The target is an NAD(P)-binding domain-containing protein from Gemmatirosa kalamazoonensis, possibly a single domain of it. Its site consists of a strand available for backbone pairing and the helices on either side.

Target sequence: MARHGVRRLVAVSAGGVGESLDRCSWAVRRMVATANLGVAYRDLAAMEATLAASDLDWCVVRPVTLVDGEPTGRARPVERYGLFSVVRRADVAAFMLAAAESPSLGSRAVMVGSG

Starting minibinder, 67 residues: MSLVEELAELLREAAKERGKESLDIDVEDDDKGYAINIYDSDRKPYVLVIEGSKDKVKALIDEAKAQ

Co-folded model of the target and the binder:
């Protein structure tokens, strides 16, 4: 018997997972291709595929390089992930909360960096 | 404080900044990984997954299907 209803999920992945690899600079693509990151990226891709096969309302956030710092409100969808692309953890958290509060998550992945 | 608890605090701070102090933000920790649950008493709950674990996402999907 149904107890919970349909759940909405906002998941954290990484820039360069899946099709977003094509939007990475050569340097970032080389970084992702290392043995250690390659295994982690395959695990993230499997997580994304599992979520994408569901009928939930979901959003996958693919942050560029995370750094610490006070919130600036500058996290936004970005098209490119270059060697110097950074985004603050606090800004990603704010972006995720805003996404979670949206009427629909769009069942899609978005790469997030600093605007 | 663990990384998941740090993210939960960042989400609570973001909620304060947005005037959403009424949100209940809670950490779920089990053998499949971590999730952060966000509830509003008058709306459907939603979940943030902070570990990119296939197993945790599958568990959450299975809970949703159990309806």
């Amino acid at each position: 018997m149904a107890r919970h209803g349909v759940r909405r999920l906002v998941a954290v992945s990484a820039g360069g997972v899946g099709e977003s690899l094509d939007r990475c600079s050569w340097a970032v693509r080389r970084m992702v291709a290392t043995a250690n990151l390659g295994v982690a990226y395959r695990d993230l891709a499997a997580m994304e595929a599992t979520l994408a096969a569901s009928d939930l309302d979901w959003c996958v956030v693919r942050p560029v390089t995370l750094v610490d710092g006070e919130p600036t409100g500058r996290a936004r969808p970005v098209e490119r992930y270059g060697l110097f692309s950074v985004v603050r953890r606090a800004d990603v958290a704010a972006f995720m909360l805003a996404a979670a509060e949206s009427p629909s998550l769009g069942s899609r992945a978005v790469m997030v960096g600093s605007g | 404080m663990s990384l998941v608890e740090e993210l939960a605090e960042l989400l609570r701070e973001a909620a304060k900044e947005r005037g959403k102090e009424s949100l209940d933000i809670d950490v779920e920790d089990d053998d499949k990984g971590y999730a952060i649950n966000i509830y509003d008493s008058d709306r459907k709950p939603y979940v943030l997954v902070i570990e990119g674990s296939k197993d945790k996402v599958k568990a959450l999907i299975d809970e949703a299907k159990a309806q």

All structures and binding changes are computed predictions, unconfirmed by measurement. Each trial makes swaps in the best binder so far, called the reference, and is compared with it.

## Trial 1

Problem: Is the R18Y, Y46E variant expected to keep, gain or lose binding?

Solution: It is likely to lose binding. Binder Arg18, in helix 1, lies against target Leu97 and Ala98 and forms a salt bridge with Glu101; tyrosine gives this up. In strand 3, binder Glu46 pairs with target Arg8 but loses the packing against Ala100. Either loss could matter.

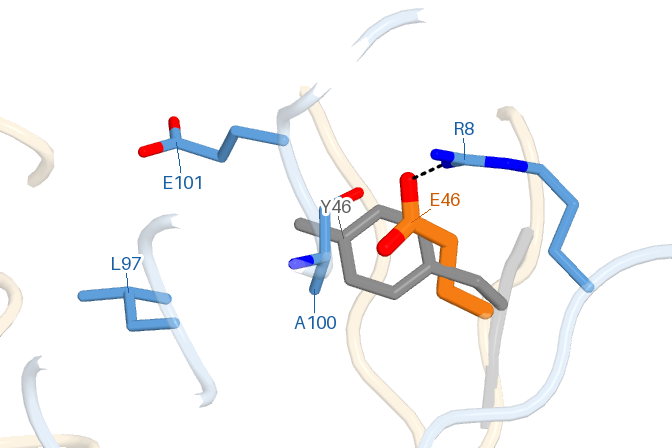
Y46E, with the old side chain gray, the new one orange, and target Arg8, Leu97, Ala100 and Glu101 blue. These views use one predicted model apiece and draw its polar contacts as dashes; the text goes by what most predictions agree on, which may be fewer bonds.

## Trial 2

Problem: Do D31K, P45A and K54H push predicted affinity up or down?

Solution: Down. In helix 2, binder His54 keeps lysine's contact with target Ala46, reaches Met47 and hydrogen bonds to Asp43 and Thr50. Binder positions 31 and 45 have little or no target contact before or after, so the contacts leave the decline unexplained.

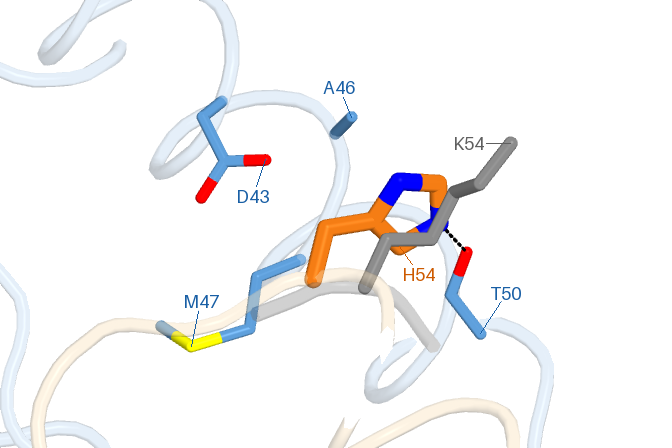
K54H beside target Asp43, Ala46, Met47 and Thr50.

## Trial 3

Problem: Do K20Q and V49L make this a weaker binder in the model?

Solution: Yes, far weaker. Binder loop position 49 keeps its backbone bonds to target Val10 and Val12 and adds contact with Ala11. Binder Gln20 hydrogen bonds to target Glu101, where lysine rested, while binder Arg18 loses target Leu97. Removing a positive charge near the glutamate may hurt, but neither swap is tested alone.

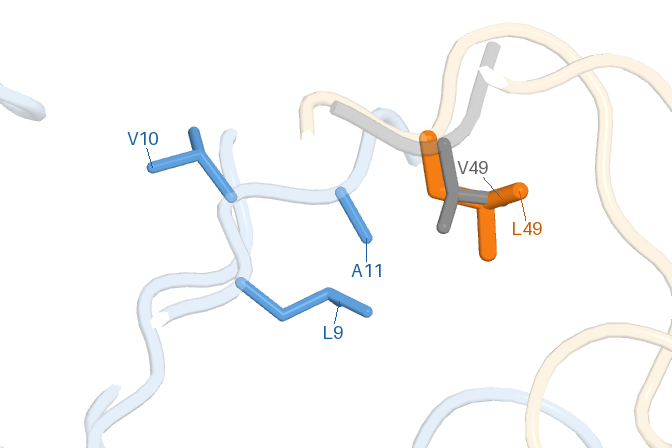
V49L beside target Leu9, Val10 and Ala11.

## Trial 4

Problem: If I introduce L11F, L48A and Q67H, does computed binding go down?

Solution: Yes, it drops sharply. Binder Leu48, in strand 3, fits against target Val10 and Met96, whereas alanine only grazes Val10, probably leaving a hydrophobic gap. New contacts from binder Phe11 to target Met96 and binder His67 to target Gly5 do not rescue the design.

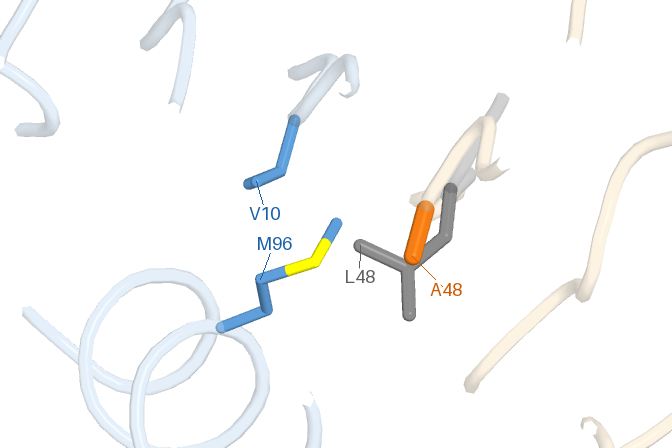
L48A beside target Val10 and Met96.

## Trial 5

Problem: How do L7F, Y39E and A64Q alter predicted recognition of the target?

Solution: Recognition is about unchanged. Binder Phe7 extends leucine's contact with target Ala93 to Val92 and Met96, and binder Gln64 hydrogen bonds to the backbone of target Arg7. Binder Val47 loses target Leu9, perhaps offsetting these gains, while position 39 stays off the interface. The starting design remains the reference.

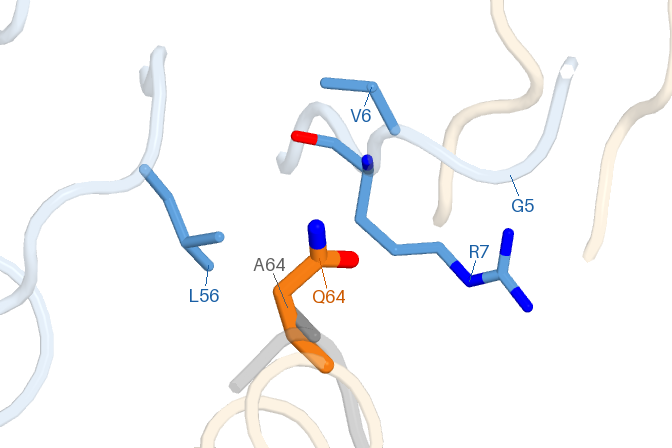
A64Q beside target Gly5, Val6, Arg7 and Leu56.

## Trial 6

Problem: In which direction are L7W, P45A and Y46I predicted to shift affinity?

Solution: Upward. In helix 1, binder Leu7 meets only target Ala93, but tryptophan's broad ring also covers Leu66, Arg89, Val92 and Met96. Binder Ile46 preserves tyrosine's contacts, and Ala45 remains peripheral. Covering this mostly nonpolar patch is a plausible cause, though it is not isolated. All three swaps enter the reference.

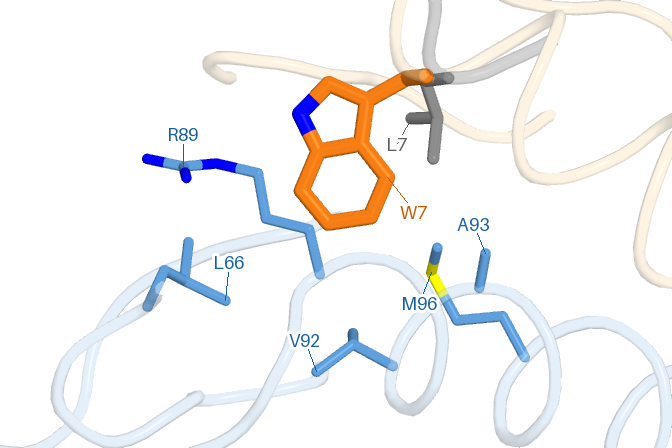
L7W beside target Leu66, Arg89, Val92, Ala93 and Met96.

## Trial 7

Problem: Should we expect the V49I, A64I variant to keep, gain or lose binding?

Solution: It is likely to keep it. In helix 2, binder Ile64 reaches target Val6, Arg7, Leu9 and Leu56, a surface alanine hardly meets. Binder Ile49 retains its backbone bonds, but it and binder Leu60 lose target Leu9, suggesting that packing is merely redistributed. Neither swap is kept.

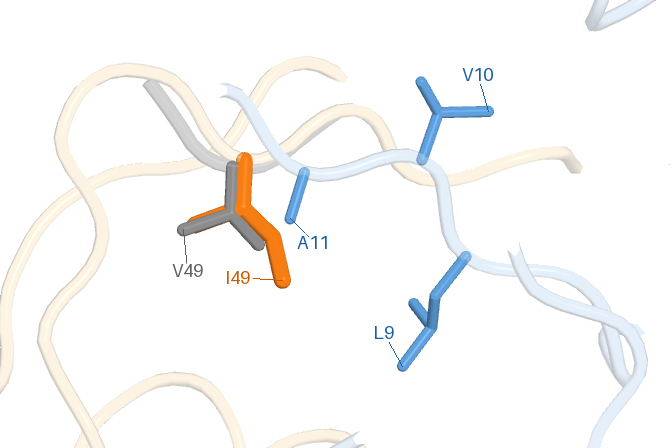
V49I beside target Leu9, Val10 and Ala11.

## Trial 8

Problem: Would S53T and A64I move modelled affinity up or down?

Solution: Neither direction, it seems. Binder Thr53, like serine, only brushes target Met47. Binder Ile64 gains target Arg7 and Leu56, but binder Val47, Val49 and Gln67 lose contacts. Extra bulk again brings no net benefit, and the reference stands.

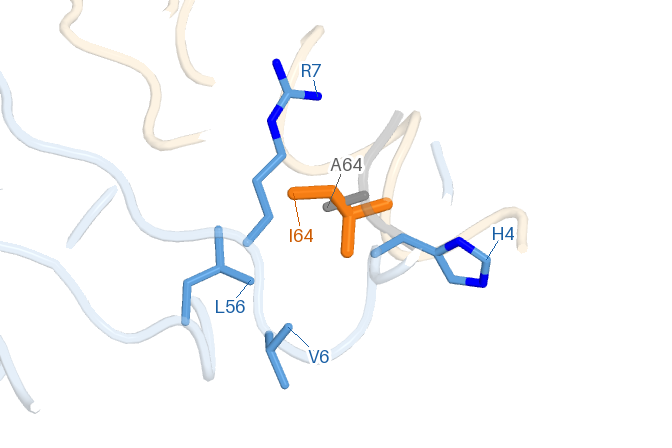
A64I beside target His4, Val6, Arg7 and Leu56.

## Trial 9

Problem: Are L11W, R18K and K54Q predicted to weaken the binder?

Solution: Yes, greatly. Binder Lys18 preserves arginine's contacts, and Gln54 adds a hydrogen bond to target Thr50. Binder Trp11 trades target Ala93 for Met96 and Leu97, while binder Trp7 loses target Leu66 and Met96. Two large rings a helical turn apart may compete for room.

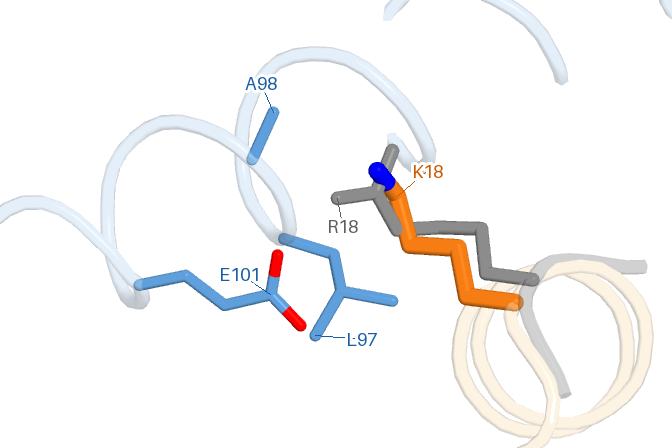
R18K beside target Leu97, Ala98 and Glu101.

## Trial 10

Problem: So if I introduce L10F, A14M and K54D, does predicted binding fall?

Solution: Yes, it drops. Binder Phe10 keeps leucine's partners, Met14 adds target Pro71, and binder Asp54 hydrogen bonds to target Thr50. However, binder Arg18 comes away from target Leu97 and Ala98. Added bulk may unsettle helix 1, or aspartate may be disfavored near target Asp43.

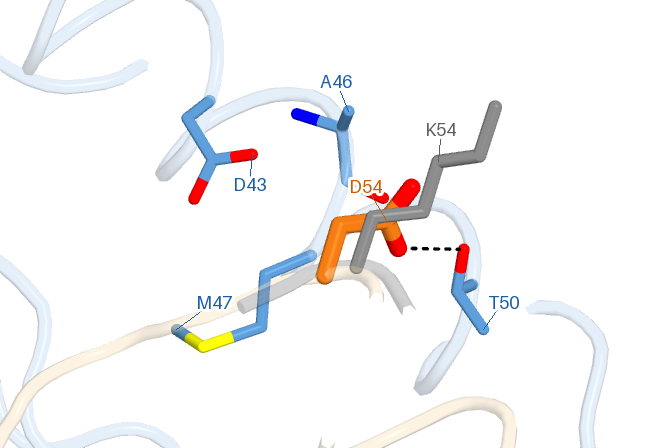
K54D beside target Asp43, Ala46, Met47 and Thr50.

## Trial 11

Problem: How do R43L and I46L affect recognition in the model?

Solution: It stays much the same. Binder Leu46 meets target Arg8 and Ala100, as the chemically similar isoleucine does. Binder loop residue Leu43 exchanges arginine's glancing contacts for target Glu101, whose charge it cannot complement. The reference stands.

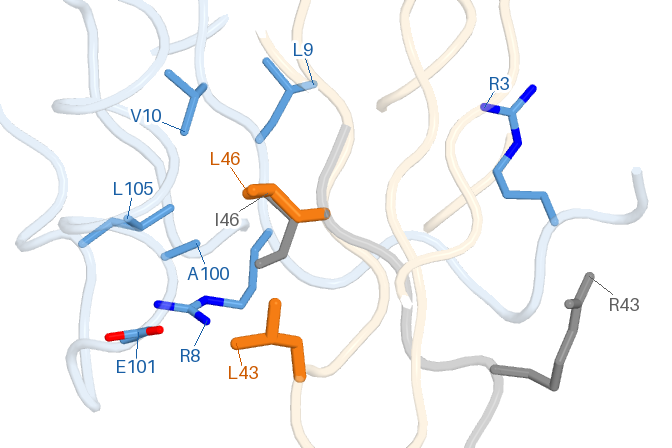
I46L and R43L with target residues including Arg8, Ala100 and Glu101.

## Trial 12

Problem: Which way do W7M, V47Q and K54I shift computed affinity?

Solution: Downward. Binder Met7 keeps target Ala93 and Met96 but gives up Leu66, Arg89 and Val92, consistent with this patch preferring a broad ring. The other swaps may contribute: binder Gln47 loses target Val6, and binder Ile54 sets a nonpolar group against target Asp43.

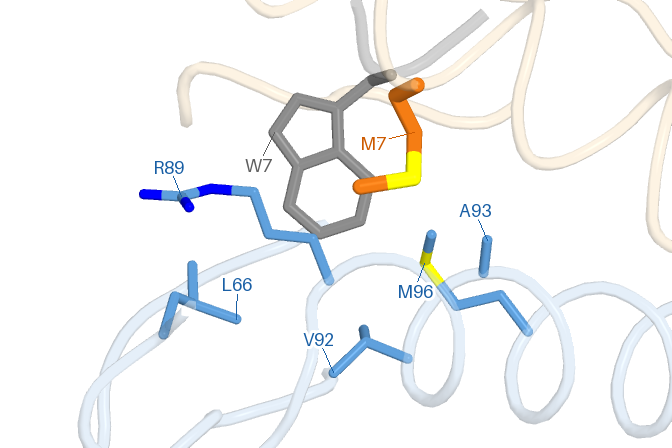
W7M beside target Leu66, Arg89, Val92, Ala93 and Met96.

## Trial 13

Problem: Is the I50P, K54H variant expected to keep, gain or lose binding?

Solution: It is likely to gain binding. Binder loop residue Pro50 settles against target Val12, which isoleucine only skims. Binder His54 keeps target Ala46 and Met47 and adds packing and a hydrogen bond with Thr50.

The binder also shifts: its Ile46 and Leu48 take over backbone pairing from Val47 and Val49, and its Leu11 and Ile38 reach target Met96 and Leu97, respectively. Since K54H also appears in the unfavorable trial 2, the gain may depend on proline or the new pose. Both swaps join the reference.

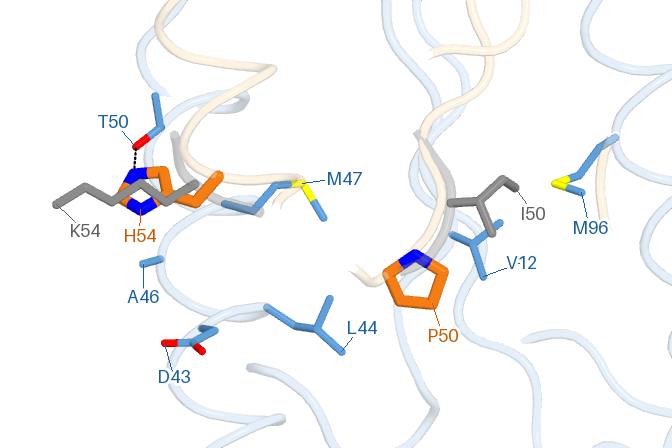
K54H and I50P with target residues including Val12, Ala46, Met47 and Thr50.

## Trial 14

Problem: Do E17A and S53T push predicted affinity up or down?

Solution: Down. In helix 1, binder Ala17 loses only glutamate's faint contact with target Pro71, while in helix 2, binder Thr53 meets target Met47 more fully than serine. These small changes do not explain the result.

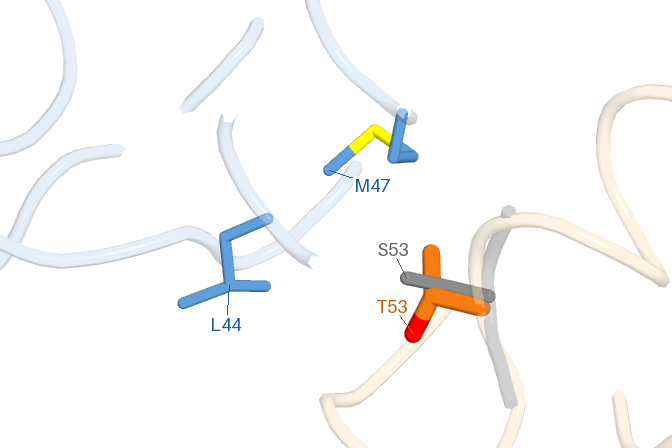
S53T beside target Leu44 and Met47.

## Trial 15

Problem: Do G52A and A64I make a weaker binder in the model?

Solution: Yes, weaker. Binder Ile64 gains packing with target Leu9 and Leu56, but along the same helix, binder His54 and Val57 lose packing with target Thr50, and Val57 also leaves target Leu51. Binder position 52 has no lasting target contact either way, though replacing glycine might restrict the loop leading into this helix.

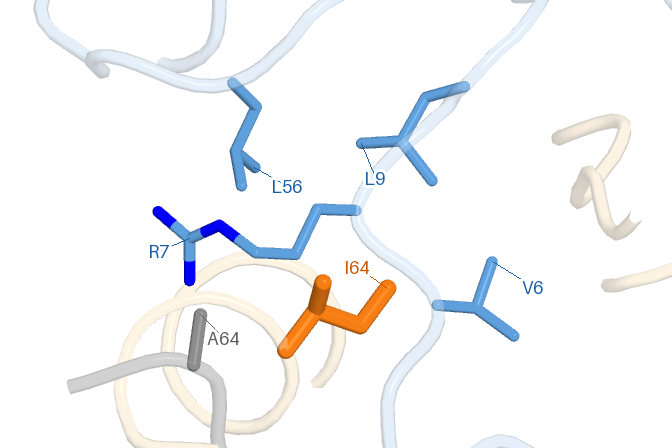
A64I beside target Val6, Arg7, Leu9 and Leu56.

## Trial 16

Problem: If I introduce V49I, G52A and K56L, does computed binding go down?

Solution: Yes, steeply. Binder position 49 still only grazes target Val12, and binder positions 52 and 56 stay off the interface, so contacts offer no explanation. G52A is shared with the previous trial, which suggests, without proving, that the loop needs glycine's flexibility.

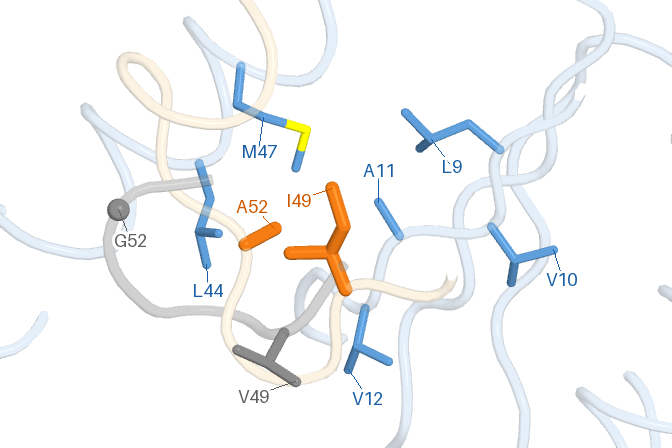
V49I and G52A with target residues including Val12, Leu44 and Met47.

## Trial 17

Problem: How do L10K, K20Q and E63L alter predicted recognition?

Solution: Recognition worsens. Binder Gln20 reduces the salt bridge with target Glu101 to a hydrogen bond, and binder Leu63 removes the bridge from helix 2 to target Arg7. Binder Lys10 loses leucine's contact with target Arg89, perhaps through charge repulsion. The pose shifts too, and poorer charge matching is a plausible cause.

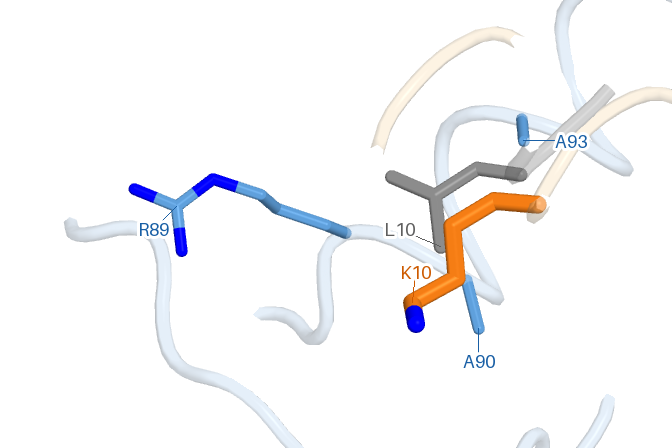
L10K beside target Arg89, Ala90 and Ala93.

## Trial 18

Problem: In which direction are I46V and L48W predicted to shift affinity?

Solution: Far downward. In the reference, binder Ile46 and Leu48 bond to the backbone of target Arg8, Val10 and Val12 and both lean on Leu9. Their replacements scarcely reach that strand, and the pairing disappears. Valine may be too short, tryptophan too bulky, or both.

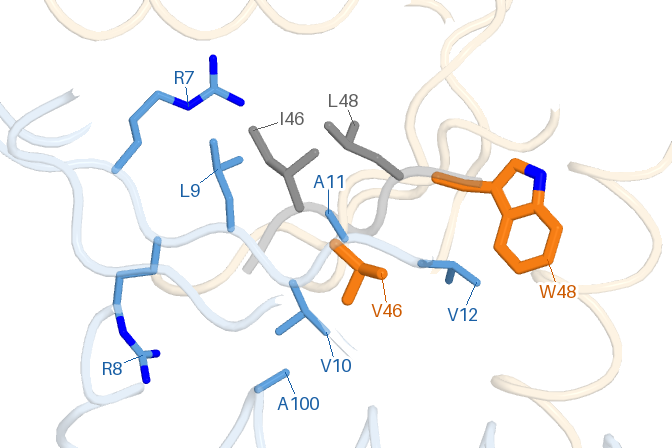
I46V and L48W beside target Arg7 through Val12 and Ala100.

## The resulting design

The best design comes from trial 13. It carries L7W, P45A, Y46I, I50P and K54H and is predicted to be far better than the start.

Final sequence: MSLVEEWAELLREAAKERGKESLDIDVEDDDKGYAINIYDSDRKAIVLVPEGSHDKVKALIDEAKAQ

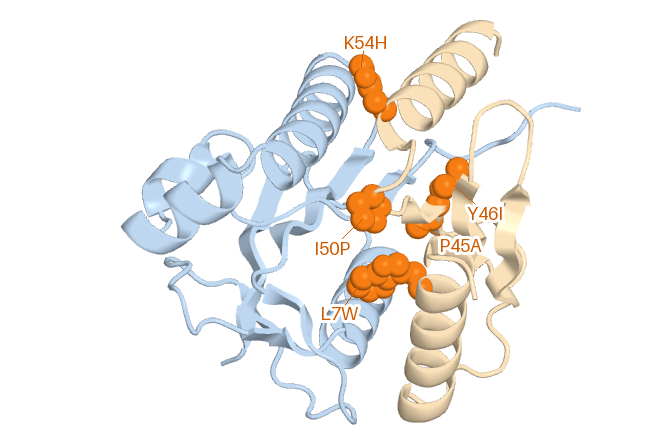
The final complex, with the target pale blue, the binder pale orange and side chains that differ from the start as orange spheres.

## What the target wants

The predictions favor a binder strand paired with target Arg8, Val10 and Val12, with medium-sized aliphatic side chains at binder positions 46 and 48, followed by a loop containing Pro50 and Gly52.

On the helix 1 side, they favor a broad aromatic ring at binder position 7, leucines at 10 and 11, and positive charges at 18 and 20 facing target Glu101. In helix 2, they favor binder His54 against target Thr50, nonpolar residues at binder positions 57, 60 and 61, and binder Glu63 opposite target Arg7.

Designs fare worse when they greatly shrink or enlarge binder Leu48, put aromatic bulk at position 11, replace Gly52 or remove the salt bridges, and enlarging Ala64 brings no predicted gain. Because every trial combines swaps, these preferences at single positions remain inferences.